Nanobody mutants against a bacterial WGR domain-containing protein

Target, a WGR domain-containing protein or one domain of it: MDKISFTKIDESRNIKRFYILYPVYDTLLDGVCAVVSEYGRIGKTRRTFIKLFSDRKSAVRYYNHCISKRLNHGYSKH

Starting nanobody, numbered sequentially like the target: EVQLVESGGGVVQPGGSLRLSCVASRISSKLVFIAWYRQTPGNQRDWLATIDFLGFTRYADSVKGRFTVSRDNAKNTVYLQMNSLRPEDTALYYCRDNVREYWGQGTLVTVSS

Backbone model:
């Protein structure tokens, strides 16, 4: 798993978005892991989202879902 | 970009206490997994303590019982409470986001008799 950056830029519609996906991170509580993402308008806004999972397989599925969702919504992977 | 900012360093006598703070340079950027490090001239940064976003913590043996890491999510701030300070605790103290690999510029702590 890698850190992945996405952008979606469509100047005619004033779209200038980024999405950064971080690899699954093990918390200090055994068996609990997290997926962190950051997103917003390039050069303007940035939000952090954290999602917890009780098992690594569920976290990996969500990580992969986040990738597919961005690609399906017109983001370019970098 | 997002950077971390440490504050609360200063000069204190041995046996004294200080509380360091770590904030994000952008208020909307949540602190996720924060570790504290310290560095003396000519040496590598030494890990001291970690707090995850759930509030669980780990400490280096050299600081257990004297240092406490905590967080206040409402203020988006992580703290390092340093008690029973010794001259060997004199260093530049850094916070780091271990997930996103952001560092602060550091805050100086001097423990002088």
């Amino acid at each position: 798993m890698d850190k992945i950056s996405f952008t979606k830029i469509d100047e005619s519609r004033n779209i200038k978005r980024f999405y950064i996906l971080y690899p699954v991170y093990d918390t200090l509580l055994d068996g609990v892991c997290a997926v962190v993402s950051e997103y917003g308008r390039i050069g303007k806004t940035r939000r952090t989202f954290i999602k917890l999972f009780s098992d690594r397989k569920s976290a990996v599925r969500y990580y992969n879902h986040c990738i597919s969702k961005r690609l399906n919504h017109g983001y370019s992977k970098h | 970009e997002v950077q971390l900012v440490e504050s609360g360093g200063g000069v204190v006598q041995p046996g004294g206490s200080l509380r360091l703070s770590c904030v994000a340079s952008r208020i909307s950027s949540k602190l996720v997994f924060i570790a504290w490090y310290r560095q003396t001239p000519g040496n590598q940064r030494d890990w001291l303590a970690t707090i995850d976003f759930l509030g669980f913590t780990r400490y280096a043996d050299s600081v257990k019982g004297r240092f406490t890491v905590s967080r206040d999510n409402a203020k988006n701030t992580v703290y390092l409470q340093m008690n029973s300070l010794r001259p060997e605790d004199t260093a530049l103290y850094y916070c780091r986001d271990n997930v996103r690999e952001y560092w602060g510029q550091g805050t100086l702590v001097t423990v002088s008799s």

All structures and binding outcomes here are computed predictions, not laboratory measurements.

The first mutant changes binder aspartate 52 to lysine in CDR2. Asp52 rests against target Leu28 and hydrogen-bonds to its backbone. This is expected to be a much weaker binder than the starting design. No reliable pose emerges, possibly because a long, positive side chain cannot reproduce the short carboxylate's bond.

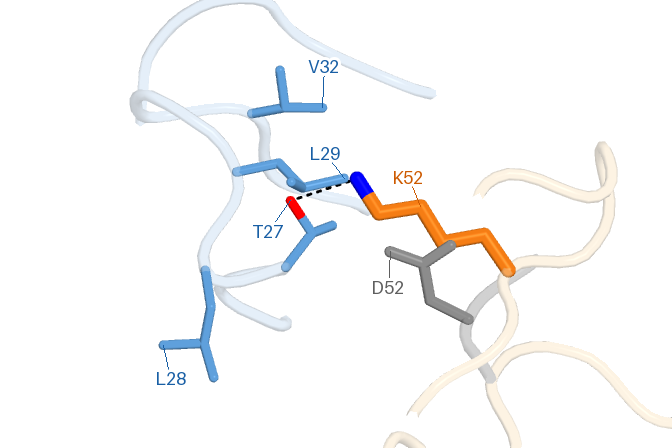
Aspartate 52 to lysine near target Thr27, Leu28, Leu29 and Val32, with the old side chain gray, the new one orange and target residues blue. In every panel, a dashed line is a polar contact in that particular model; a bond that most other predictions lack is treated as absent in the text.

In CDR3, valine 99 to phenylalanine enlarges a side chain lying against target Tyr22, Tyr25 and Val36. Predicted binding is about the same. The ring keeps all three partners, but binder Val32 loses target Val36 and Ile50 while CDR2 gains contacts, so the changes may cancel.

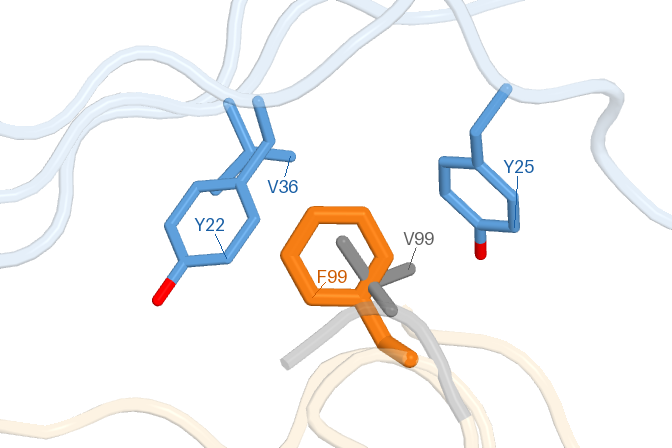
Valine 99 to phenylalanine, with target Tyr22, Tyr25 and Val36.

Next is arginine 100 to proline. This CDR3 arginine packs against target Tyr22 and Glu38, forms a salt bridge with Glu38 and hydrogen-bonds to Thr48. The mutation is expected to hurt. Proline retains the packing but neither polar interaction, and new hydrogen bonds from binder Tyr102 to target Glu38 and Arg46 apparently do not compensate.

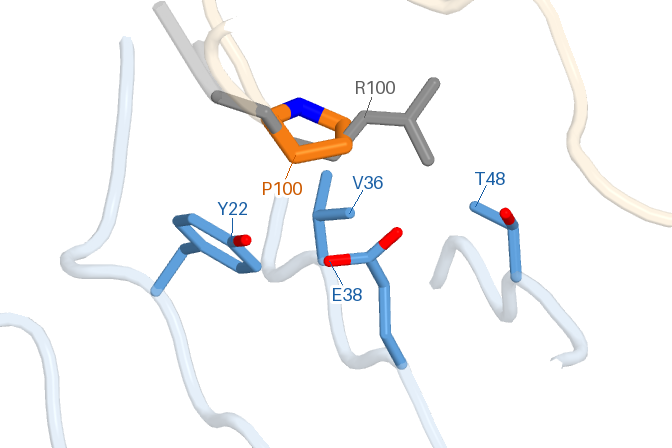
Arginine 100 to proline, with target Tyr22, Val36, Glu38 and Thr48.

Tyrosine 102 to phenylalanine removes a hydroxyl from a CDR3 residue that only grazes target Tyr22, Glu38 and Arg46. No real change in binding is expected. Phe102 just brushes Tyr22, consistent with a peripheral position.

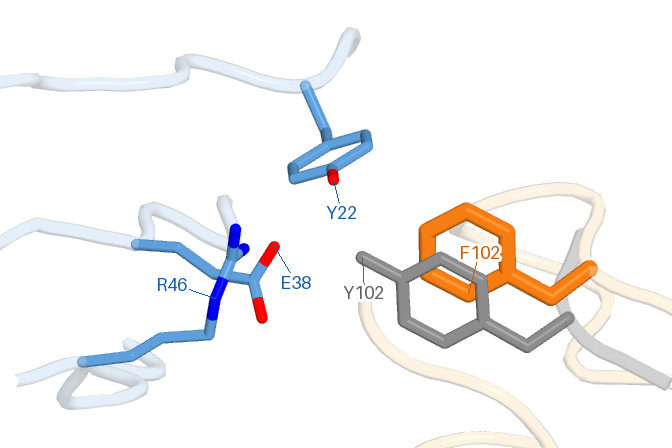
Tyrosine 102 to phenylalanine, with target Tyr22, Glu38 and Arg46.

Phenylalanine 53 to alanine takes away a CDR2 ring that leans on target Ile50. The mutant is expected to bind about as well as the start. Ala53 has no lasting target contact, while binder Phe33 picks up target Ala34. The ring seems dispensable.

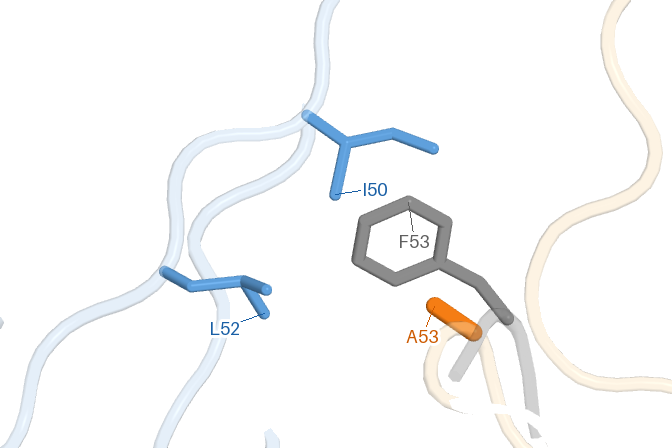
Phenylalanine 53 to alanine, with target Ile50 and Leu52.

Arginine 100 to asparagine puts a short, neutral amide in place of the side chain that reaches target Tyr22, Glu38 and Thr48. A much weaker binder is expected, and the complex has no dependable pose. Lost charge and reach probably contribute, though they do not explain why asparagine fares worse than proline.

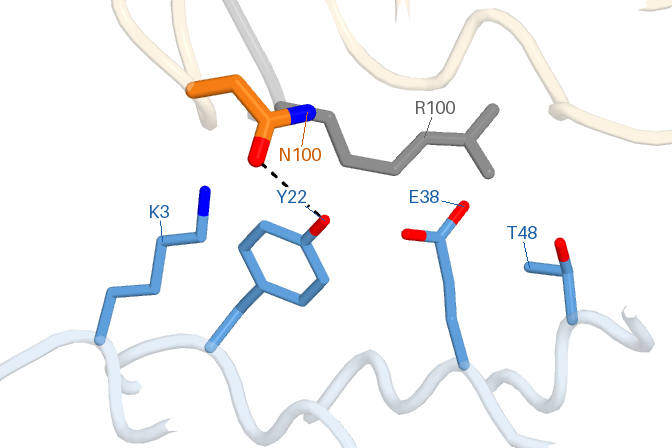
Arginine 100 to asparagine, with target Lys3, Tyr22, Glu38 and Thr48.

Leucine 54 to threonine alters a CDR2 residue touching target Thr27 and Leu52. The expected effect is neutral. Threonine keeps Thr27 and trades Leu52 for Leu29, suggesting that this spot accepts a smaller, more polar residue.

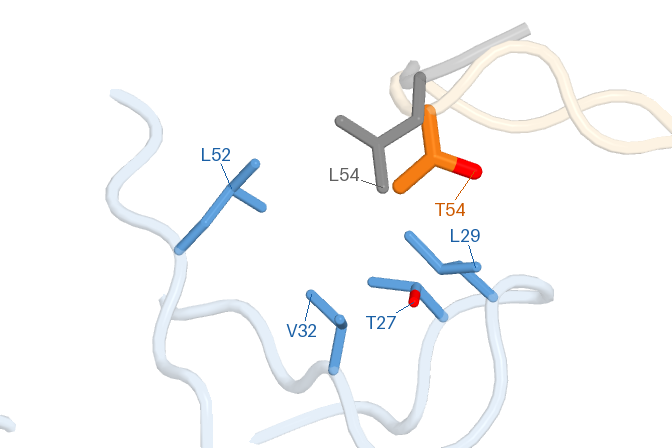
Leucine 54 to threonine, with target Thr27, Leu29, Val32 and Leu52.

Also in CDR2, arginine 58 to tyrosine replaces a side chain lying along target Leu28. This is expected to hurt badly. The mutant cannot be placed with confidence, and the one lost packing contact hardly accounts for so large a drop.

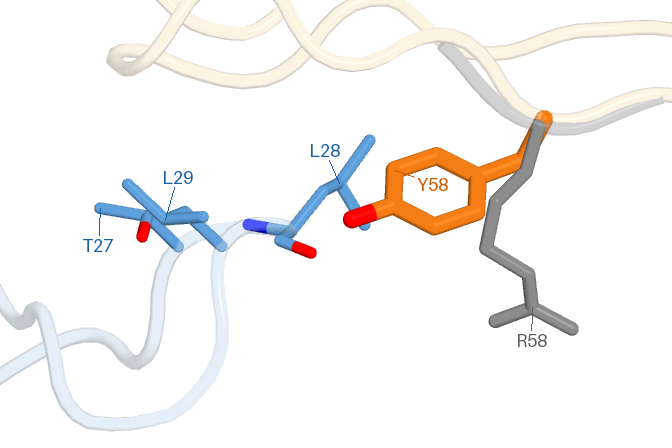
Arginine 58 to tyrosine, laid onto the earlier design's pose, with target Thr27, Leu28 and Leu29.

Arginine 100 to serine tries a small hydroxyl at the position that meets target Tyr22, Glu38 and Thr48. The result is expected to be a weaker binder. Serine touches only Tyr22. Like proline and asparagine, it is short and uncharged, which points to the salt bridge and the Thr48 bond as arginine's likely contribution.

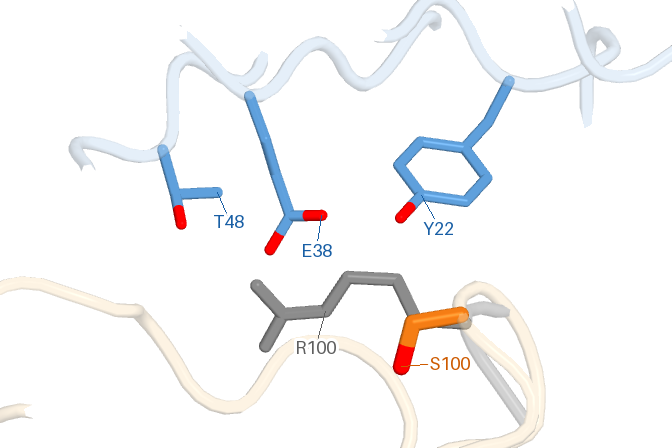
Arginine 100 to serine, with target Tyr22, Glu38 and Thr48.

Arginine 58 to glycine removes the side chain against target Leu28 altogether. Binding is expected to be much weaker, again without a trustworthy pose. Since neither a ring nor a vacancy substitutes, arginine's length or positive charge may be what matters.

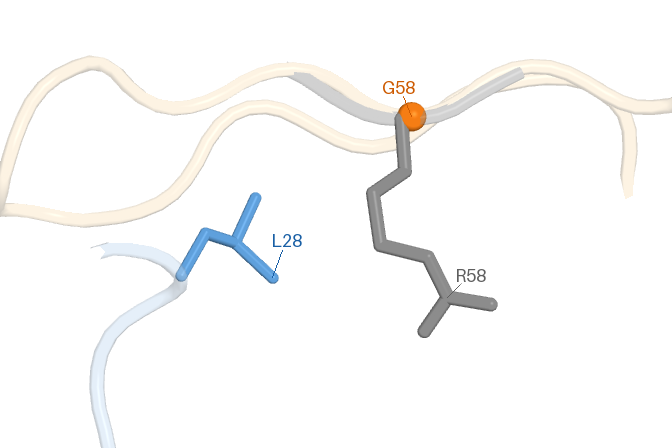
Arginine 58 to glycine, laid onto the earlier design's pose, with target Leu28.

In CDR1, phenylalanine 33 to leucine changes a residue that contacts target Tyr25 and Thr27. This is expected to help, and the mutant replaces the start as the current lead. Leu33 keeps Tyr25 and exchanges Thr27 for Leu28, while binder Arg58 gains a hydrogen bond to that leucine's backbone. The smaller hydrophobic side chain may let this target loop settle more snugly.

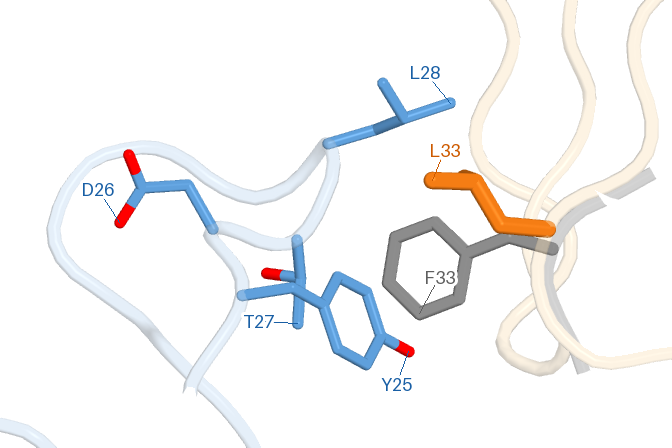
Phenylalanine 33 to leucine, with target Tyr25, Asp26, Thr27 and Leu28.

On that lead, serine 28 to glycine removes a CDR1 side chain that hydrogen-bonds to the backbone of target Arg46. A stronger binder is expected, and this becomes the current lead. Gly28 uses its own backbone to bond with target Thr48, including a backbone-to-backbone link. Giving up the serine's bond may free CDR1 to lie better along this strand.

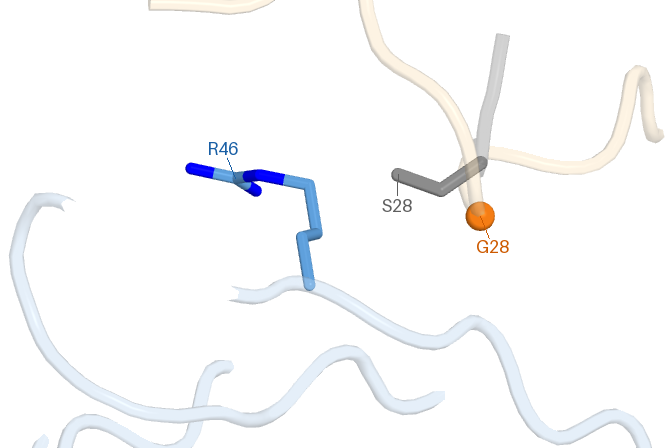
Serine 28 to glycine, with target Arg46.

Glycine 28 to phenylalanine adds a ring where the binder's backbone bonds to target Thr48. The mutant is expected to match the current lead, so glycine stays. Phe28 packs against target Arg46, and binder Ile27 and Ser29 make new bonds to the strand's backbone, while binder Val2, Lys30 and Asp52 each lose an interaction. The loop apparently has another equally good arrangement, so glycine's flexibility is not essential.

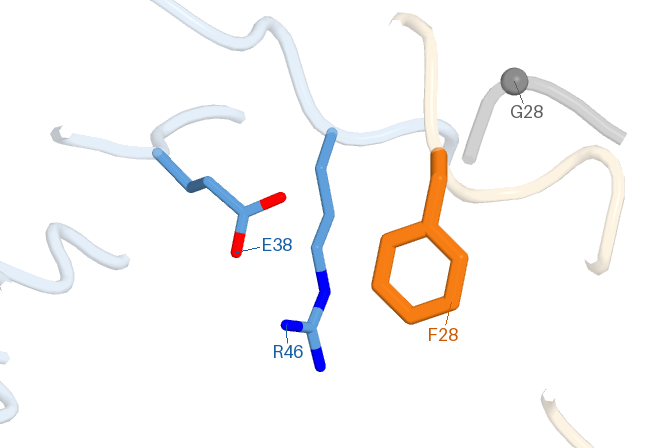
Glycine 28 to phenylalanine, with the old binder laid onto the new pose and target Glu38 and Arg46 shown.

Tyrosine 102 to phenylalanine returns in the current lead, where the tyrosine hydrogen-bonds to target Glu38. It is expected to neither help nor hurt. Phe102 only skims target Tyr22 and Glu38, so that bond seems to add little.

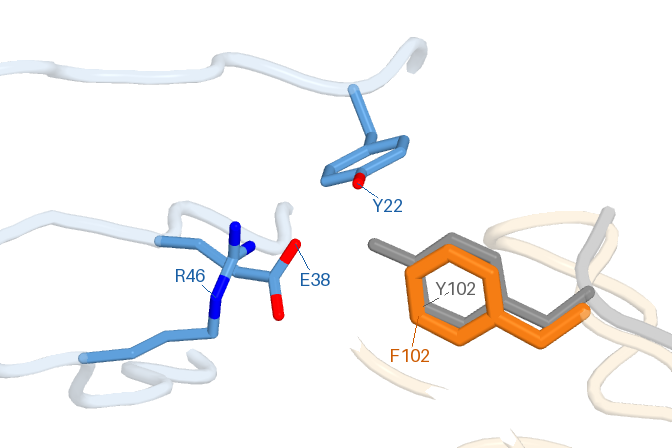
Tyrosine 102 to phenylalanine in the current lead, with target Tyr22, Glu38 and Arg46.

Phenylalanine 56 to valine shrinks a CDR2 side chain covering target Leu28 and Leu29. Expected binding is essentially unchanged, and the mutation is not kept. Valine still touches Leu28, and binder Leu54 takes over Leu29, which probably offsets the loss.

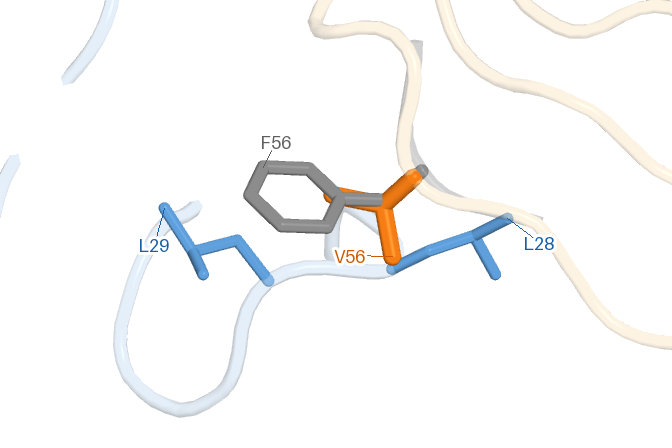
Phenylalanine 56 to valine, with target Leu28 and Leu29.

In CDR1, lysine 30 to phenylalanine changes a residue that packs against target Thr48 and bonds to it through the binder's backbone. The mutant is expected to be a stronger binder and is now the current lead. Phe30 preserves both interactions and also reaches target Ile50, a hydrophobic surface that likely suits a ring better than a charged chain. Binder Ser29 gains a hydrogen bond to target Glu38, while binder Val2 leaves target Arg46.

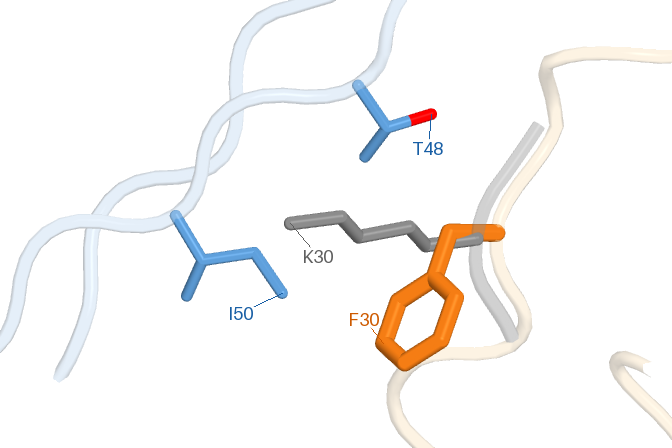
Lysine 30 to phenylalanine, with target Thr48 and Ile50.

Serine 29 to glycine removes the CDR1 hydroxyl bonded to target Glu38. This is expected to hurt, so the serine is retained. Gly29 makes only glancing contact with target Glu38, Arg46 and Thr48, and binder Gly28 loses a bond to Thr48. Binder Arg100, rather than binder Arg26, now sits near the like-charged target Arg46. The serine probably helps hold the loop in place.

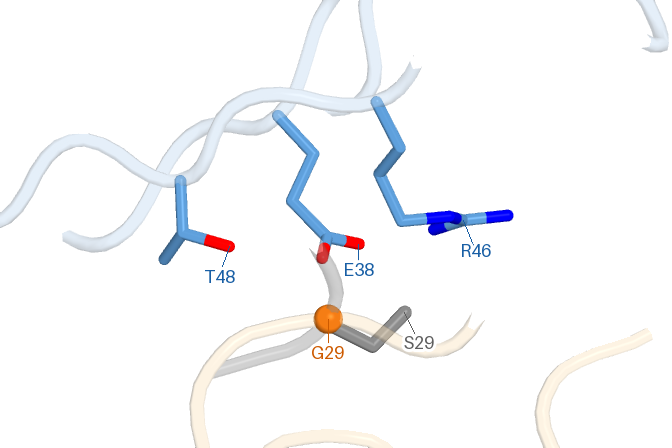
Serine 29 to glycine, with target Glu38, Arg46 and Thr48.

The best design overall combines phenylalanine 33 to leucine, serine 28 to glycine and lysine 30 to phenylalanine, all in CDR1. It has a confidently modelled interface and is expected to be a much stronger binder than the start.

Final sequence: EVQLVESGGGVVQPGGSLRLSCVASRIGSFLVLIAWYRQTPGNQRDWLATIDFLGFTRYADSVKGRFTVSRDNAKNTVYLQMNSLRPEDTALYYCRDNVREYWGQGTLVTVSS

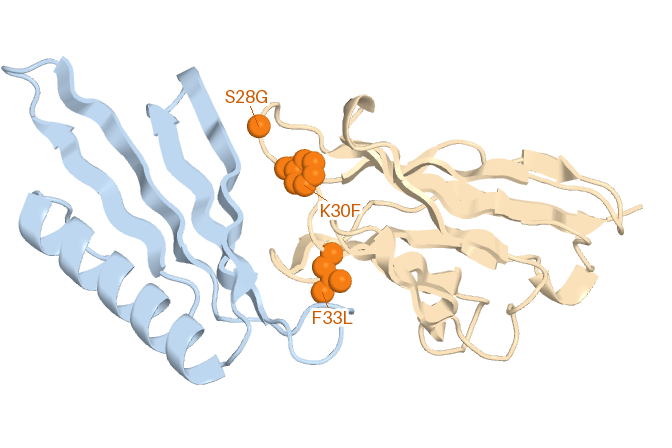
The whole final complex, with the target pale blue, the binder pale orange and side chains that differ from the start as orange spheres.

Against this target, the predictions favor a few specific polar anchors surrounded by hydrophobic packing. On the strands, target Glu38 pairs with the long, positive binder Arg100 and the hydroxyl of Ser29, and target Thr48 bonds to Arg100 and the CDR1 backbone. A ring at binder position 30 covers target Thr48 and Ile50, and binder Val99 meets target Tyr22, Tyr25 and Val36. Glycine or phenylalanine is preferred to serine at binder position 28.

Around target Leu28, the predictions favor leucine at binder position 33, aspartate at 52 for the backbone bond, and arginine at 58, which in the final model also forms a salt bridge with target Asp30. Binder positions 53, 54, 56, 99 and 102 each tolerate the substitution tried. The changes to avoid are reversing the charge at 52, replacing either Arg58 or Arg100 with an uncharged residue, and removing the side chain at 29.